User: Which surface of the bacterial ubiquinone/menaquinone biosynthesis C-methyltransferase UbiE does this nanobody cover?

Target: MNENIFNGIADIYDKYRPSYPSSLFSYLCSDIGINFHTTIADIGSGTGILSKKLLNICNCVYAVEPNDDMRKIAESNLSHKNNFISIRATAESTTLPEHCIDYITAAQSFHWFNRKLFKIECQRILKDKGRVILIWNCRQEDNQIVQAIDSISREFCPDFSGASCGMRGEKNSGDYCDFFIGDYETKSFYNPIIFNKESFLGLHQSASYCPDRRDENYTKYIDSLSIFFDTNCKNGRLRLENNTHCYIGYV

Starting nanobody: EVQVVESGGGLVQPGGSLRLSCAASGFTSDYRIGRIAWYRQAPGNQHERVAIILESGRTQYRDSVKGRFTISRDNAKNTGYLQMNSLKSEDTAVYYCATKLVMRFNPELAITYWGQGTQVTVSS

Advisor: It covers a largely hydrophobic helical patch around Ile9 and Tyr13, and loops bearing Ser208, Asp159, Asp212 and Asp215. Every structure and binding outcome here is computed, with nothing measured. Numbering runs sequentially along each chain, not by an antibody scheme.

User: What does changing the binder's asparagine 106 to histidine do?

Advisor: Asn106, in CDR3, grazes target Tyr13 and Met70. Predicted binding is essentially unchanged, so the starting design remains the baseline. Histidine rests against Met70 and hydrogen-bonds to target Glu65, without evident benefit.

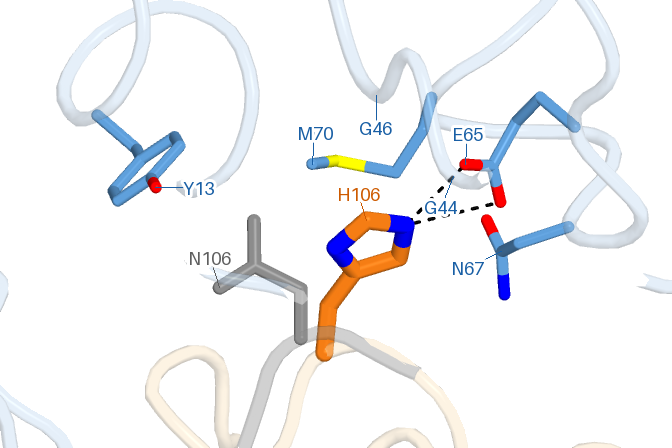
Asparagine 106 to histidine near target Glu65 and Met70, with the old side chain gray, the new one orange and target residues blue. The close-ups each come from a single predicted structure, whose polar contacts are dashed; a bond that most other predictions lack is treated as absent in the text.

User: And lysine 100 to histidine?

Advisor: This CDR3 lysine lies against target Ser208 and hydrogen-bonds to the backbone of Ser208 and Cys210. The calculation favors neither version, and lysine stays. Histidine retains the Ser208 interactions, which may suffice.

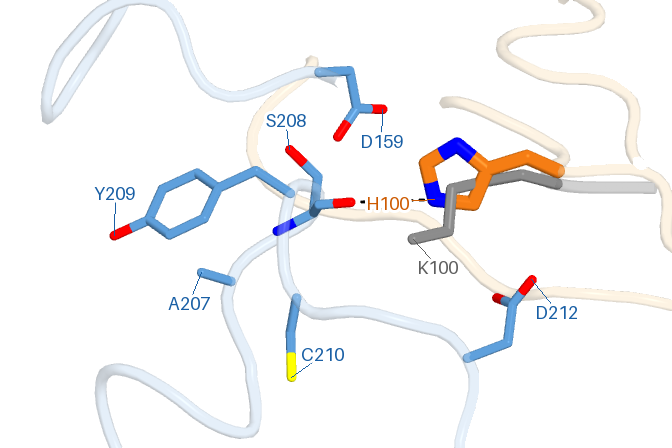
Lysine 100 to histidine, with target Ser208 and Cys210.

User: What about phenylalanine 105 to glutamate?

Advisor: Phe105, also in CDR3, rests on target Pro66. The replacement is predicted to boost binding and enters the baseline. Glutamate lies against target Trp112 and hydrogen-bonds to it through its own backbone, while binder Leu109 trades target Ile9 and Met70 for Ile12 and Ser206. This fit may outweigh the like charge of target Glu65 nearby.

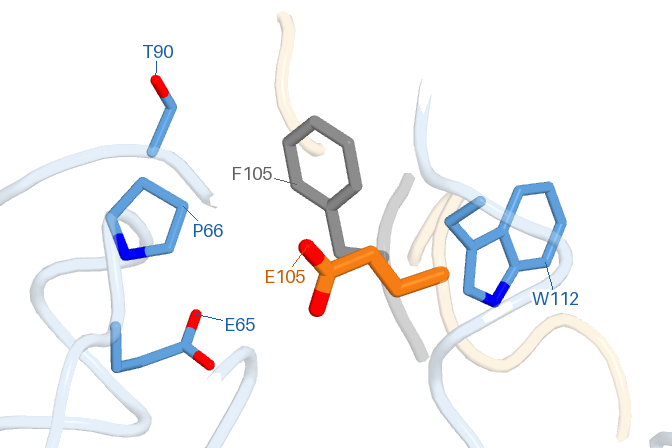
Phenylalanine 105 to glutamate, with target Glu65, Pro66 and Trp112.

User: How does glutamate 105 to aspartate compare?

Advisor: Glu105 has both packing and a hydrogen bond with target Trp112. Shortening it is disfavored by the calculation, so glutamate stays. Aspartate keeps the backbone bond and remains near Glu65 but loses the packing, suggesting that reach matters more than charge here.

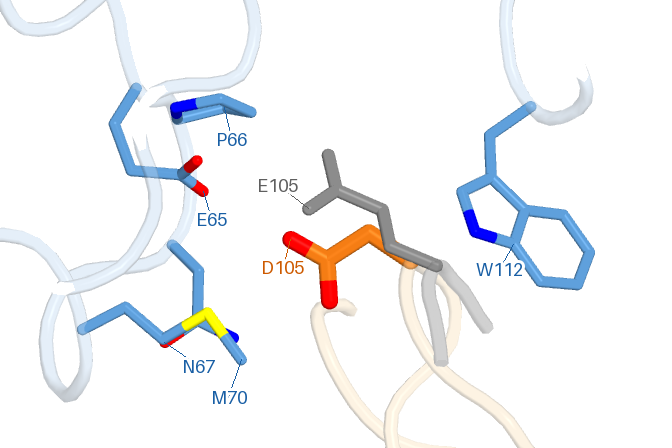
Glutamate 105 to aspartate, with target Glu65 and Trp112.

User: What happens with isoleucine 111 to tyrosine?

Advisor: In the baseline, this CDR3 residue nestles against target Asn4, Gly8, Ile9 and Ile12. The candidate is predicted to diminish binding and is set aside. Tyrosine keeps only Gly8 and Ile9, and binder Tyr31, Leu54 and Lys100 lose packing too. The larger ring probably fits this patch poorly.

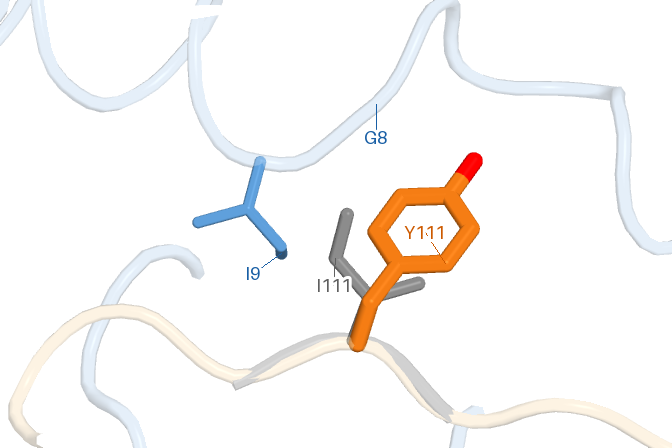
Isoleucine 111 to tyrosine near target Gly8 and Ile9, with the old binder overlaid on the new pose.

User: And tyrosine 31 to asparagine?

Advisor: Tyr31, in CDR1, touches target Ile9 and hydrogen-bonds to Asp69. This replacement is strongly disfavored by the calculation and is dropped. Asparagine only brushes target Asn67, and the binder shifts, making new contacts elsewhere. Tyrosine's span between a hydrophobic and an acidic partner may help hold the pose.

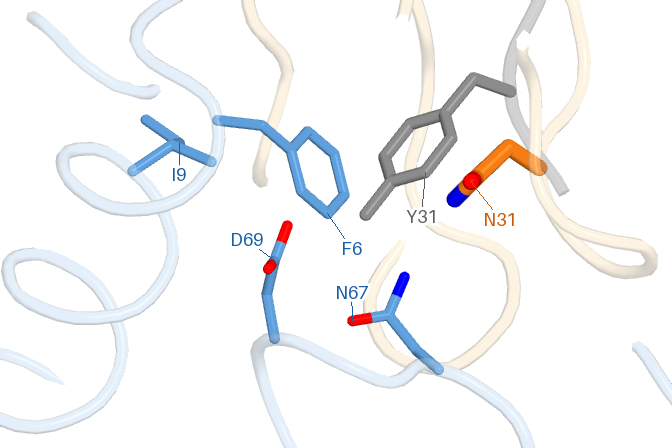
Tyrosine 31 to asparagine, with target Ile9, Asn67 and Asp69.

User: What of proline 107 to valine?

Advisor: This CDR3 proline leans on target Trp112, and its backbone hydrogen-bonds to Ser208. The prediction is about even, leaving proline in place. Valine loses the Trp112 contact but preserves the bond, perhaps the more important interaction.

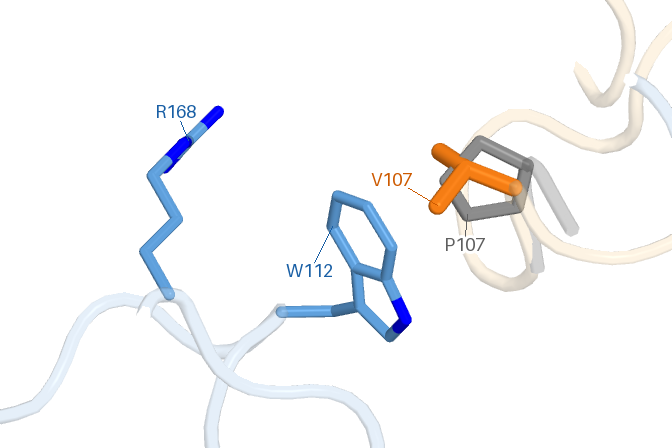
Proline 107 to valine, with target Trp112 and Arg168.

User: How does alanine 110 to glycine fare?

Advisor: Ala110, in CDR3, touches target Ser208 and shares a backbone-to-backbone hydrogen bond with Ser206. Glycine is favored by the calculation and joins the baseline. It keeps that bond while giving up the Ser208 contact. The contacts do not explain the gain, though glycine's backbone freedom might ease strain.

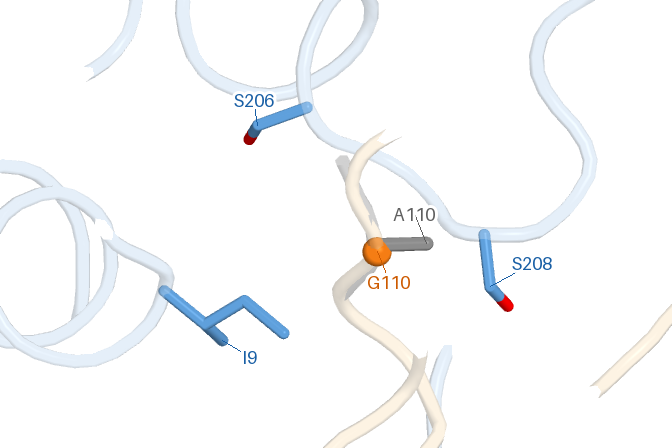
Alanine 110 to glycine, with target Ser206 and Ser208.

User: What about tyrosine 31 to threonine?

Advisor: Tyr31 still spans target Ile9 and Asp69. Threonine is predicted to diminish binding, so tyrosine stays. The new side chain just skims Ile9 and loses the Asp69 bond. Like asparagine, it seems too short to serve both partners.

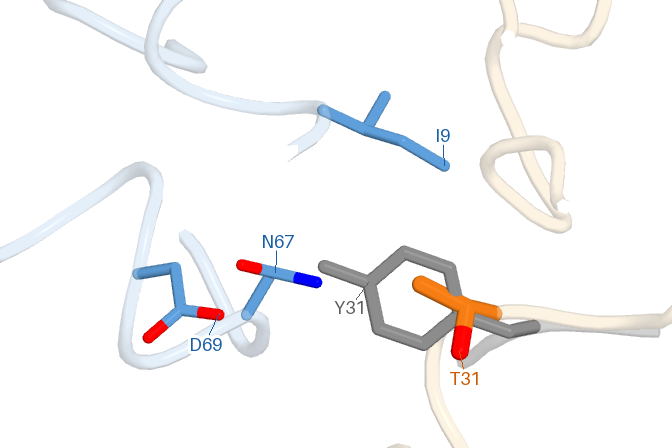
Tyrosine 31 to threonine, with target Ile9 and Asp69.

User: And leucine 109 to phenylalanine?

Advisor: This CDR3 leucine sits among target Ile12, Tyr13 and Ser206. The calculation favors the candidate, which becomes the baseline. Phenylalanine keeps those neighbors and also reaches target Tyr16, probably filling this partly aromatic patch more completely.

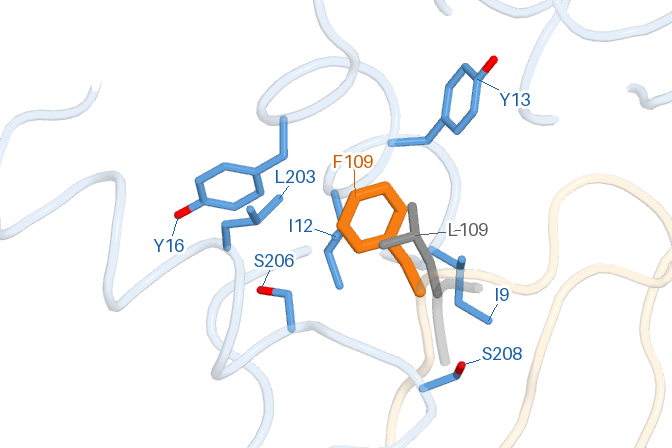
Leucine 109 to phenylalanine, with target Ile12, Tyr13, Tyr16 and Ser206.

User: What does arginine 35 to valine do?

Advisor: Arg35, in CDR1, forms salt bridges with target Asp159 and Asp212 and hydrogen-bonds to the backbone of Ser208 and Cys210. Valine is predicted to diminish binding and is not kept. It merely touches Asp159, and binder Tyr39 and Thr112 lose their hydrogen bonds to Asp212. A long, positive side chain likely organizes this polar network.

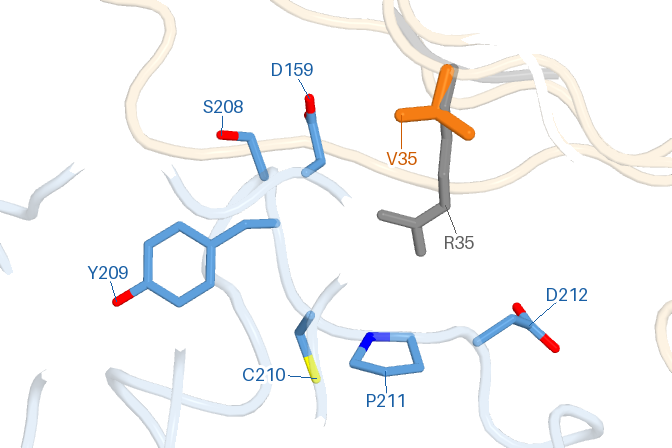
Arginine 35 to valine, with target Asp159, Ser208, Cys210 and Asp212.

User: How about isoleucine 52 to threonine?

Advisor: Ile52, in CDR2, rests against target Pro158. Predicted binding holds steady, as does the baseline. Threonine makes no lasting target contact, suggesting that this packing contributes little.

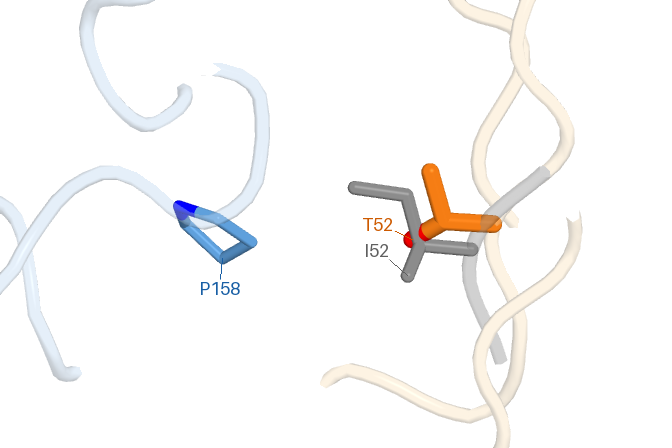
Isoleucine 52 to threonine, with target Pro158.

User: And glutamate 108 to aspartate?

Advisor: This CDR3 glutamate hydrogen-bonds to target Ser208 through its backbone. The calculation is indifferent, so glutamate remains. Aspartate preserves that bonding and adds a salt bridge to target Arg17, so the backbone may be what counts here.

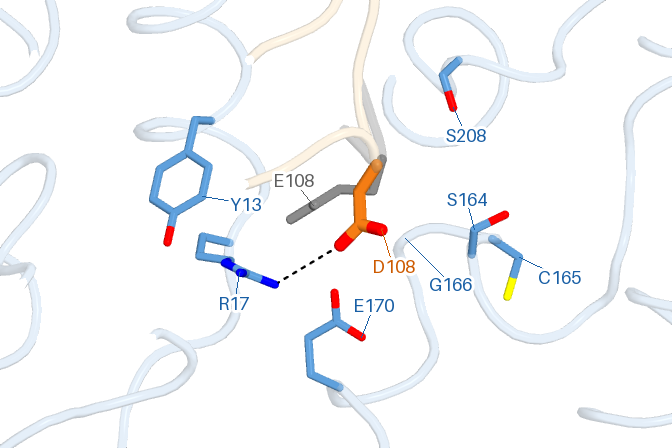
Glutamate 108 to aspartate, with target Arg17 and Ser208.

User: What about glutamine 60 to valine?

Advisor: Gln60, in CDR2, scarcely reaches target Pro158. The replacement is neutral in the calculation and is not carried forward. Valine makes the same glancing contact, as expected at the interface's edge.

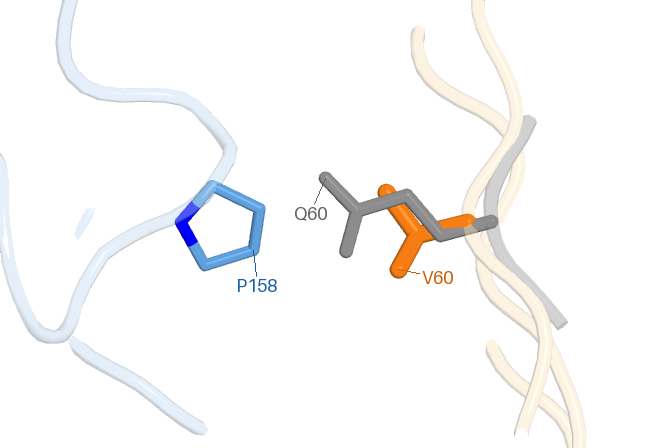
Glutamine 60 to valine, with target Pro158.

User: Which candidate ranks highest overall?

Advisor: The one combining phenylalanine 105 to glutamate, alanine 110 to glycine and leucine 109 to phenylalanine. The calculation strongly favors it over the start and models its interface with confidence.

Its sequence: EVQVVESGGGLVQPGGSLRLSCAASGFTSDYRIGRIAWYRQAPGNQHERVAIILESGRTQYRDSVKGRFTISRDNAKNTGYLQMNSLKSEDTAVYYCATKLVMRENPEFGITYWGQGTQVTVSS

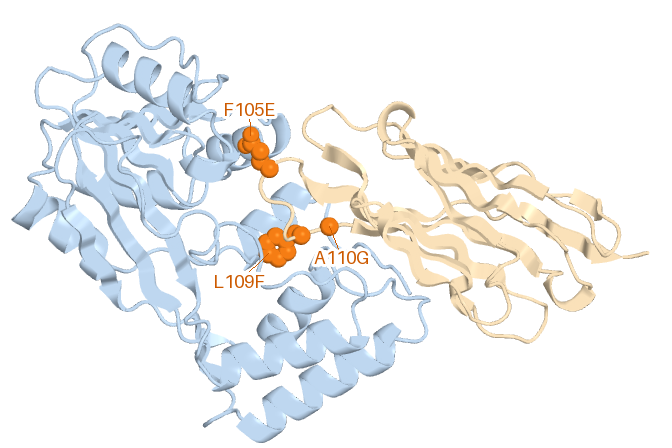
The whole final complex, with the target pale blue, the binder pale orange and side chains that differ from the start as orange spheres.

User: So what does this target want from a binder?

Advisor: On the hydrophobic helical patch, the predictions favor an aromatic ring at binder position 109 but a compact, branched isoleucine at 111. They favor binder Tyr31 spanning target Ile9 and Asp69, and binder Arg35 pairing with target Asp159 and Asp212. In CDR3, they prefer a glutamate at 105 that reaches target Trp112, and glycine at 110, within a stretch whose backbone bonds to target Ser206 and Ser208.

Binder positions 52, 60, 100, 106, 107 and 108 tolerate the replacements examined. The predictions argue against short polar residues at 31, valine at 35, aspartate at 105 and tyrosine at 111, and an added hydrogen bond or salt bridge does not by itself ensure a predicted gain.